The surface that the binder covered on this CUB domain of rat cubilin was a patchwork of strands and loops, with a hydrophobic patch, an acidic loop, and several histidines and arginines.

Target sequence: CGGILSGTQGTFAYHSPNDTYIHNVNCFWIVRTDEEKVLHVTFTFFDLESASNCPREYLQIHDGDSSADFPLGRYCGSRPPQGIHSSANALYFHLYSEYIRSGRGFTARWEAK

The starting binder was an antibody Fv: VH: EVTLKESGPALVKPTQTLTLTCTFSGFSLSTSGRGAGWIRQPPGKALEWLANIWWKDRKKYNPSLKNRLTISKDTSKNQVVLTMTNMDPVDTATYYCARAVPILFDVWGQGTMVTVSS VL: DIQMTQSPSSLSASVGDRVTITCLASEDIYDQLAWYQQKPGKAPKLLIYATWMLFSGVPSRFSGSGSGTDYTLTISSLQPEDFATYYCQQYYPFTATFGGGTKVEIK

Structure prediction before any mutation:
């Protein structure tokens, strides 16, 4: 899971397999575009464990190409993250889960602007 | 480790142009994902965002002040410069520069007081 | 332009009190709200971003909540160092609007 994505637009996703639990999920995506452009991201599917402060399962998004860059937010539950824009040409995504249940995950679309 | 310091005139006459310089250390605007911005605060009043500049020379301005503001950077000197035209006594305020990530301000300078009067 | 209405404009409280401050946005800001603390003569400090995420080094007695247009900062047990002015800031998308501030004073 995870990877480095580049270009002017694309999609990436994680979807847990049916009838399985997966332990200790740590998936990382870097989305990178041309130096002069910024990224806009929309989610067409999003369903993670709903809990206050997202302690066991979350998607964390950073404004840059590493986990050392400023975290824009940590997201869980069924409401898709909205308003995800980069200030420069990269975004970093970290999916974490202690146990990810069947049917959970997300689908993201990104576009360079 | 990250610091920002504002410099510029303490007194400006009405109609003059204000130029403020922010000198920073501990980060670079040549690094992806980094920005700097300017915020002002009139005495006893609320904070007001003025402008931001990011690594790619992307700029954003407060829409109500857009026609009076210009922001620029010199990455070789670790400086950001704000120019505000046609100063008026209502522009009397403390002016802060801050590191922007992306529009949040996580490290602030100490501020510089600018008084606009005859 | 998104307008931020912060309330109350001031409040008086004692050490140990639970304090609640509210910000209302004129339209949905999609949880993109931050809180700052400012002491007299000092620059503001970032406390909370993304509605509820504590910035590094911020004590756990500070918490944030809300969604849509309605957002709240809570101090669960007020300490002497918490007497300050608090500002909210919306940042959706890549513009900034601060609330009018809430001054927290000793009762």
């Amino acid at each position: 899971c995870g990877g480095i994505l580049s270009g002017t637009q694309g999609t990436f996703a994680y979807h847990s397999p049916n009838d399985t639990y997966i332990h200790n999920v740590n998936c990382f995506w870097i989305v990178r575009t041309d130096e002069e452009k910024v990224l806009h991201v929309t989610f067409t599917f999003f369903d993670l464990e709903s809990a206050s402060n997202c302690p066991r399962e979350y998607l964390q998004i950073h404004d840059g190409d590493s986990s050392a860059d400023f975290p824009l937010g940590r997201y869980c539950g069924s409401r898709p993250p909205q308003g995800i824009h980069s200030s420069a040409n990269a975004l970093y995504f970290h999916l974490y889960s202690e146990y990810i249940r069947s049917g959970r995950g997300f689908t993201a679309r990104w576009e360079a602007k | 480790e990250v610091t920002l310091k504002e410099s510029g005139p303490a007194l400006v006459k009405p109609t003059q142009t204000l130029t403020l310089t922010c000198t920073f250390s501990g980060f670079s605007l040549s690094t992806s994902g980094r920005g700097a911005g300017w915020i002002r605060q009139p005495p006893g009043k609320a904070l007001e965002w003025l402008a931001n500049i990011w690594w790619k020379d992307r700029k954003k301005y407060n829409p109500s002040l857009k026609n009076r503001l210009t922001i620029s950077k010199d990455t070789s000197k670790n400086q950001v410069v704000l120019t505000m035209t046609n100063m008026d006594p209502v522009d009397t305020a403390t002016y802060y520069c801050a590191r922007a990530v992306p529009i949040l301000f996580d490290v602030w300078g100490q501020g510089t007081m600018v008084t606009v009067s005859s | 332009d998104i307008q931020m209405t912060q309330s109350p404009s001031s409040l008086s409280a004692s050490v140990g009190d639970r304090v609640t401050i509210t910000c209302l946005a004129s339209e949905d800001i999609y949880d993109q709200l931050a809180w700052y603390q400012q002491k007299p003569g000092k620059a503001p400090k970032l406390l909370i971003y993304a509605t509820w995420m504590l910035f590094s080094g911020v004590p756990s007695r500070f918490s944030g909540s809300g969604s849509g247009t309605d957002y709240t900062l809570t101090i669960s047990s007020l300490q002497p160092e918490d007497f300050a002015t608090y500002y909210c800031q919306q940042y959706y998308p890549f513009t900034a609007t601060f609330g009018g501030g809430t001054k927290v004073e000793i009762k």

Numbering runs sequentially along each chain. Binder residues are marked VH or VL, and unmarked residues belong to the target. All structures and binding outcomes were computed, not measured.

In the starting model, VH V101, VH P102, VH L104 and VL Y49 gathered around F70. VL W52 and VL M53 lay against R74, while VL D28 and VL D31 formed salt bridges with R79. VL F94 covered H85, and VH K56 reached E35 and E36. Each design was compared with the best so far, called the baseline.

With VL M53D, the complex was predicted to form far less readily. The CDR-L2 methionine had rested on G73 and R74, and the mutant could not be placed reliably. Aspartate might seem a natural partner for arginine, but the site probably needed a longer, nonpolar side chain.

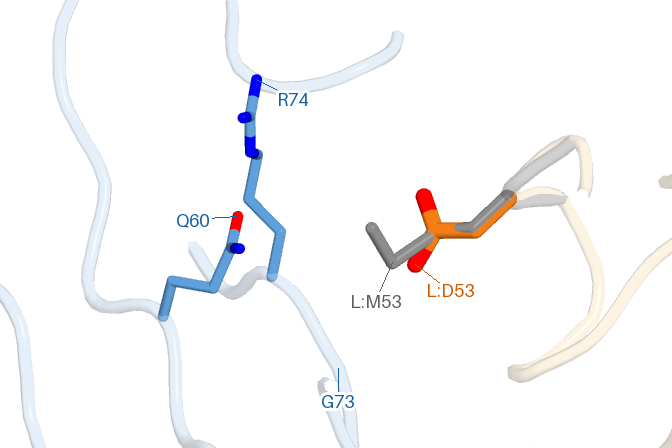
VL M53D is overlaid on the earlier pose, with the old side chain gray, the new one orange, and target Q60, G73 and R74 blue. The close-ups each come from a single predicted structure, whose polar contacts are dashed; the text counts only contacts that most of the models share.

Computed against the unchanged baseline, VH K56N/VL W52T was strongly negative for binding. The lysine had hydrogen bonded to the E35 backbone and touched E36, and the tryptophan had covered N53 and R74. No trustworthy pose emerged, so the cost could not be divided between the lost charge and the lost ring.

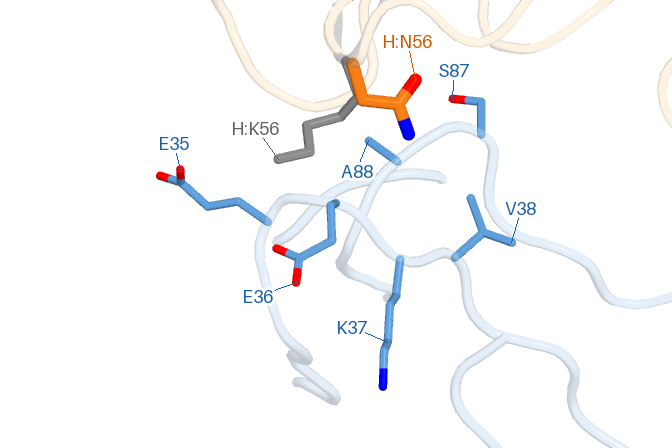
VH K56N is overlaid on the earlier pose near target E35, E36 and K37.

VH G33P greatly raised predicted affinity and became the baseline. The CDR-H1 glycine had only grazed D63, S87 and A88, whereas proline settled against A88. Contacts shifted elsewhere too, with VL Y49 gaining a hydrogen bond to the P71 backbone. Proline adds nonpolar surface and restricts the backbone, so it may have both filled a gap and steadied the loop.

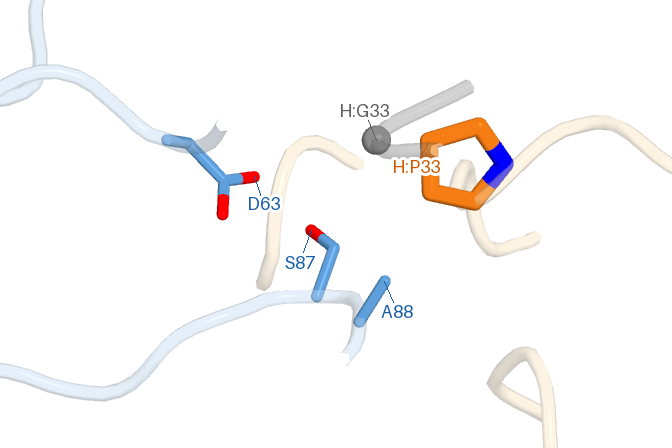
VH G33P is shown with target D63, S87 and A88.

Our calculations indicated that VL D31E was neutral toward complex formation, and it was not kept. Either acid formed a salt bridge with R79, whose flexible side chain presumably accommodated the extra length.

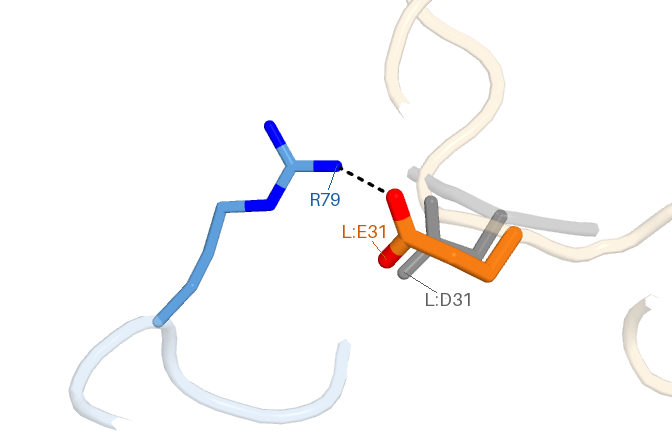
VL D31E is shown beside target R79.

When VL W52T was introduced alone, modelled binding weakened. Threonine only brushed N53, where tryptophan had lain across both N53 and R74, and VL Y92 lost its contact with Q82. A broad aromatic face suits the flat end of an arginine, and a small side chain apparently could not substitute.

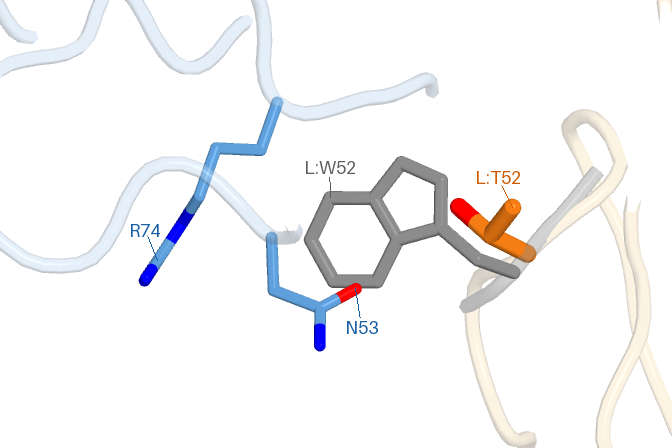
VL W52T is shown with target N53 and R74.

With VL Y92L, the complex was expected to form less readily. The CDR-L3 tyrosine had leaned on Q82, but leucine found no lasting partner, and a new contact between VH P102 and S87 did not compensate. The ring's reach seemed to matter more than hydrophobicity alone.

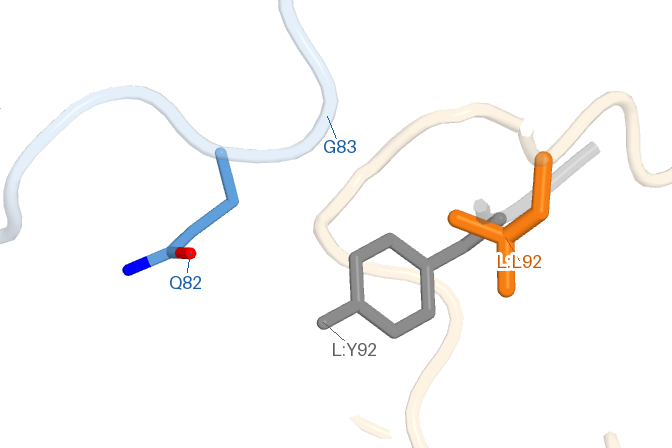
VL Y92L is shown with target Q82 and G83.

The computed outcome of VL Q32N was positive for binding, and it was carried forward. The shorter CDR-L1 amide kept the hydrogen bond to the Q82 backbone. VH P102 gained contact with H85 and S87, and VL Y92 with G83, while VH W55 left E35 and VL Y30 left R79. Making the same bond from a shorter side chain may have let the Fv seat better.

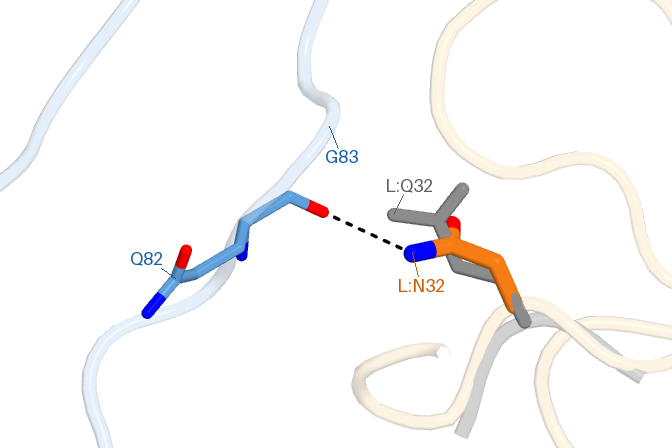
VL Q32N is shown with target Q82 and G83.

Relative to that baseline, VH W54F/K56R/P102T with VL F94Y raised predicted affinity, and all four were kept. VL Y94 preserved the ring's packing against H40 and H85 and added a hydrogen bond to H40, as a hydroxyl can with histidine. VH R56 bonded to the E35 backbone, although VH W55 lost its own bond there. VH T102 retained H85 but not S87, and VH F54 scarcely reached H85. The new polar contacts plausibly helped, but no mutation could be credited alone.

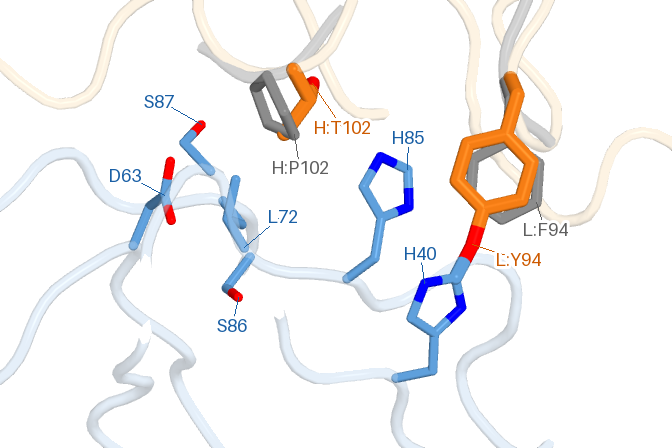
VH P102T and VL F94Y are shown with target H40, H85 and S87.

Our calculations found VL T95S neutral, and the baseline stood. Neither side chain at this CDR-L3 position made sustained contact with the target, so removing a methyl group probably had little to disturb.

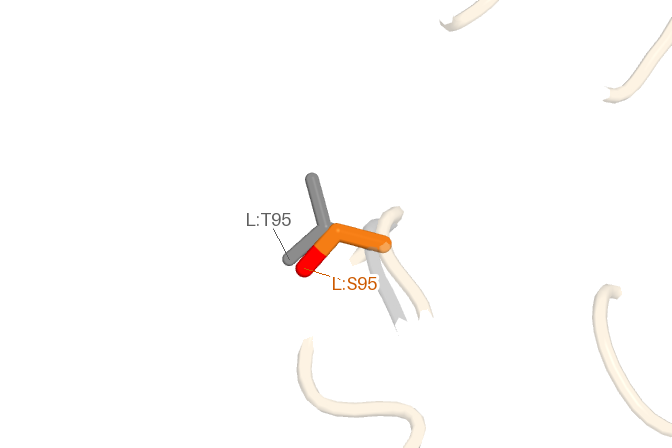
VL T95S is shown with no target residue near enough to draw.

When VH T102Q/I103F was introduced, predicted binding improved, giving a new baseline. Threonine had simply rested against H85. Glutamine kept that contact and hydrogen bonded to D63 and to both the side chain and backbone of H85, although the bonds from VH R56 to E35 and VL N32 to Q82 were lost. A long amide that both donates and accepts hydrogen bonds seemed well suited here. VH F103 made no steady contact, but it could have contributed by shaping CDR-H3.

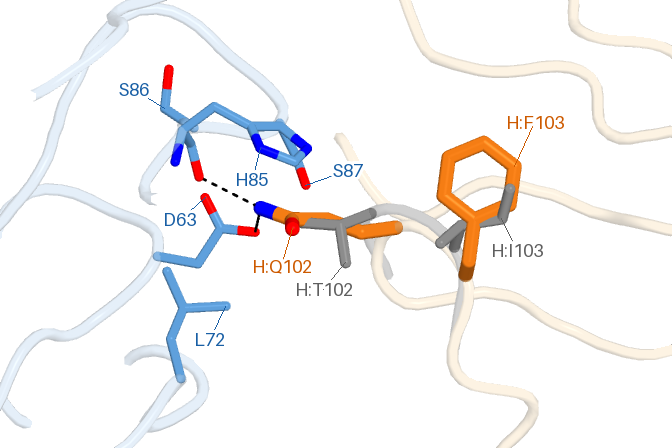
VH T102Q/I103F is shown with target D63, L72 and H85.

With VH R58E/Q102N and VL Y30N/Y94L, the complex was predicted to form less readily. VH E58 lost the arginine's hold on V38 and the E36 backbone, and brought negative charge toward an acidic loop. VH N102 appeared too short for the glutamine's hydrogen bonds, and VL L94 let go of H40 and H85. Of the four, only VL N30 kept its contact, with Q82. Any of the losses could have been responsible.

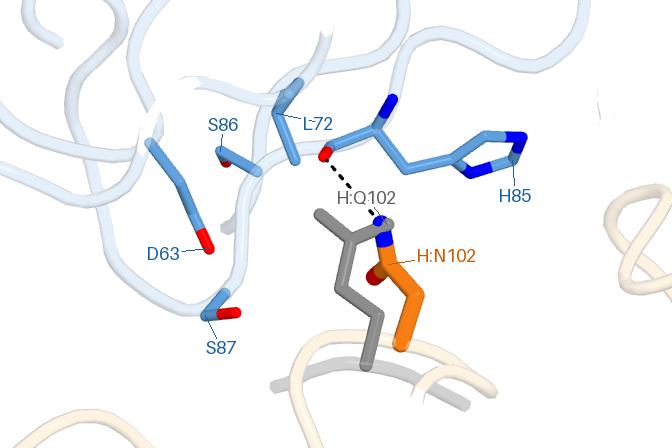
VH Q102N is shown with target D63, L72, H85 and S87.

Computed against the baseline, VL Y49A was strongly negative for binding. This tyrosine had spanned F70, P71 and L72 while hydrogen bonding to the P71 backbone. Alanine merely skimmed F70, probably leaving the hydrophobic patch poorly covered. A framework residue could thus matter as much as one in a CDR.

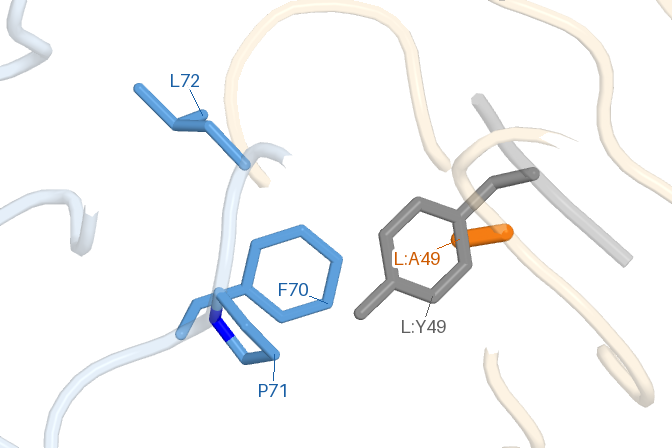
VL Y49A is shown with target F70, P71 and L72.

VL Y30F kept predicted affinity at baseline and was not adopted. Both rings lay against Q82, suggesting that this hydroxyl contributed little.

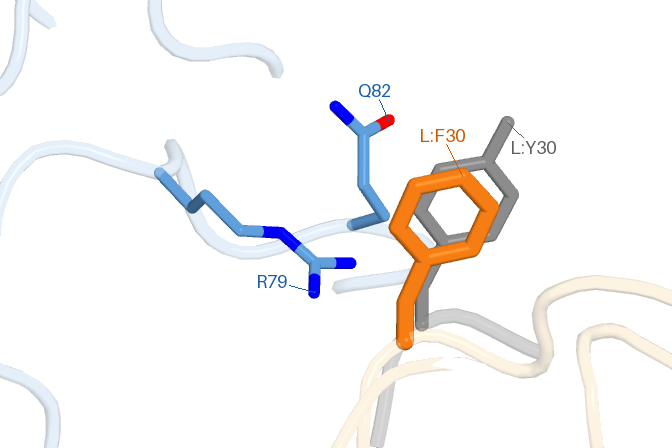
VL Y30F is shown with target R79 and Q82.

Our calculations indicated that VL M53Q disfavored complex formation. Methionine had sat against G73, whereas glutamine hardly met G73 or R74, and VL Y49 lost L72. Because glutamine is close to methionine in size, this result and the earlier aspartate pointed to a need for nonpolar character over the glycine.

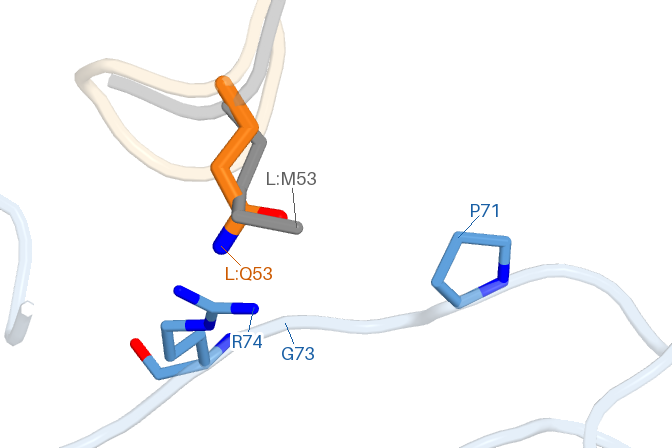
VL M53Q is shown with target P71, G73 and R74.

When VH R34Q/R58F/L104F and VL Y94R were introduced, modelled binding weakened sharply. VH Q34 gained hydrogen bonds to D63, but VH Q102 lost its own. VH F58 left E36 and V38, VL R94 gave up the tyrosine's grip on H40 and H85, and the salt bridge from VL D28 to R79 disappeared. VH F104 stayed on F70. The losses apparently outweighed the new bonds, though none was isolated.

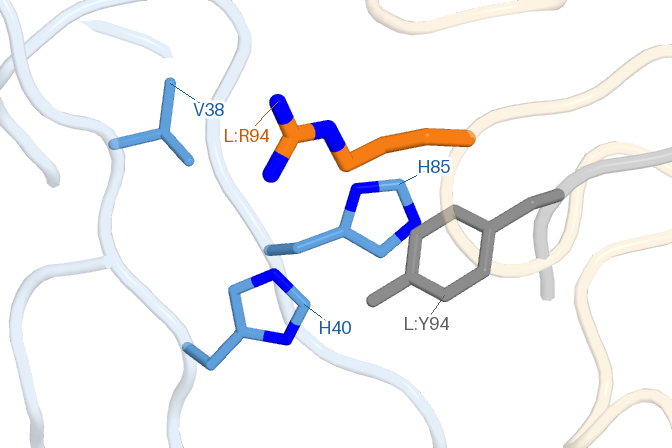
VL Y94R is shown with target V38, H40 and H85.

With VH F54Y/W55R/Q102T and VL T95S, the complex was expected to form about as readily, so the baseline stayed. The glutamine's hydrogen bonds and the VL D28 salt bridge were lost. However, VH Y54 reached S87, the VH T102 backbone bonded to S87, and VH R55 traded packing against E35 and A88 for a hydrogen bond to N89. Gains and losses seemed to cancel.

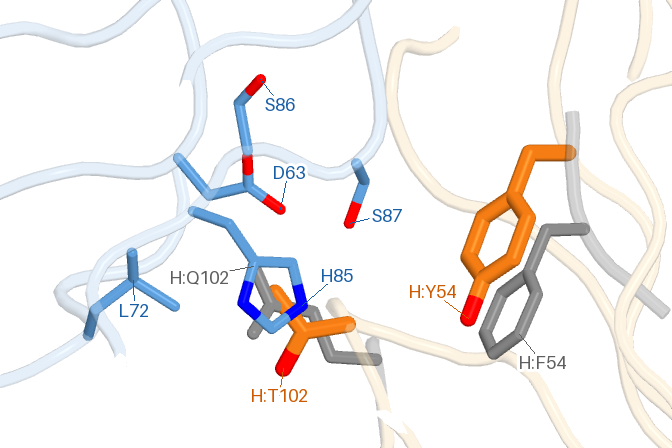
VH F54Y/Q102T is shown with target D63, H85 and S87.

The computed outcome of VH L104I was flat, and it was not kept. Isoleucine met F70 as leucine had, suggesting that either aliphatic shape would serve. VH Q102 lost its bond to D63 without evident cost.

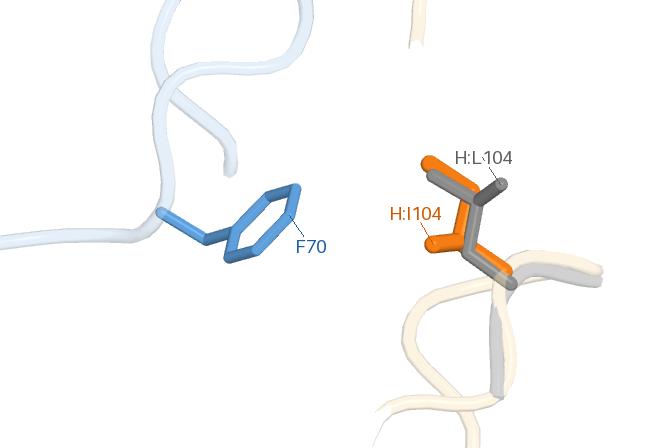
VH L104I is shown beside target F70.

The best design overall carried VH G33P/W54F/K56R/P102Q/I103F and VL Q32N/F94Y. Its interface was modelled with confidence, and it was predicted to bind far better than the starting Fv.

Final sequence: VH: EVTLKESGPALVKPTQTLTLTCTFSGFSLSTSPRGAGWIRQPPGKALEWLANIFWRDRKKYNPSLKNRLTISKDTSKNQVVLTMTNMDPVDTATYYCARAVQFLFDVWGQGTMVTVSS VL: DIQMTQSPSSLSASVGDRVTITCLASEDIYDNLAWYQQKPGKAPKLLIYATWMLFSGVPSRFSGSGSGTDYTLTISSLQPEDFATYYCQQYYPYTATFGGGTKVEIK

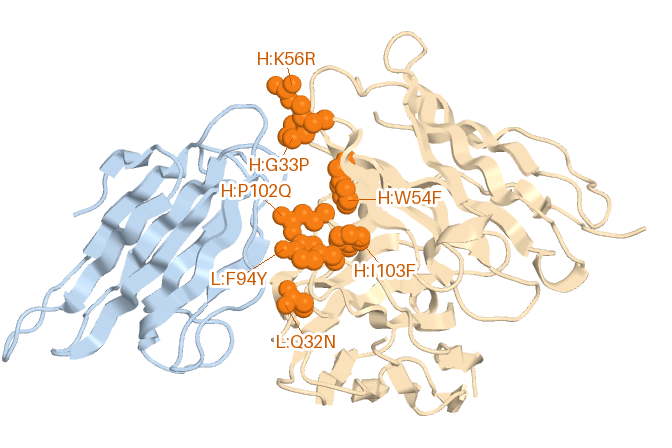
The final complex is shown with the target pale blue, the binder pale orange, and the mutated side chains as orange spheres.

Taken together, the predictions favored broad coverage of the F70, P71 and L72 patch, with tyrosine at VL 49 and aliphatic support from VH 101 and VH 104. They favored tryptophan at VL 52 against N53 and R74, methionine at VL 53 over G73, and tyrosine at VL 92 on Q82. Proline at VH 33 beside A88 and the shorter amide at VL 32 each helped as single mutations.

Evidence from combined mutations was less direct, but it supported tyrosine at VL 94 against H40 and H85, arginines at VH 56 and VH 58 by the acidic loop, and glutamine at VH 102 facing D63 and H85, although threonine served there alongside other changes. Conservative swaps at VL 30, VL 31, VL 95 and VH 104 made little difference. The changes to avoid, by these predictions, were shrinking the aromatics at VL 49, VL 52 and VL 92, placing a polar or charged residue at VL 53, and giving up the contacts of VH R58 and VL Y94 together.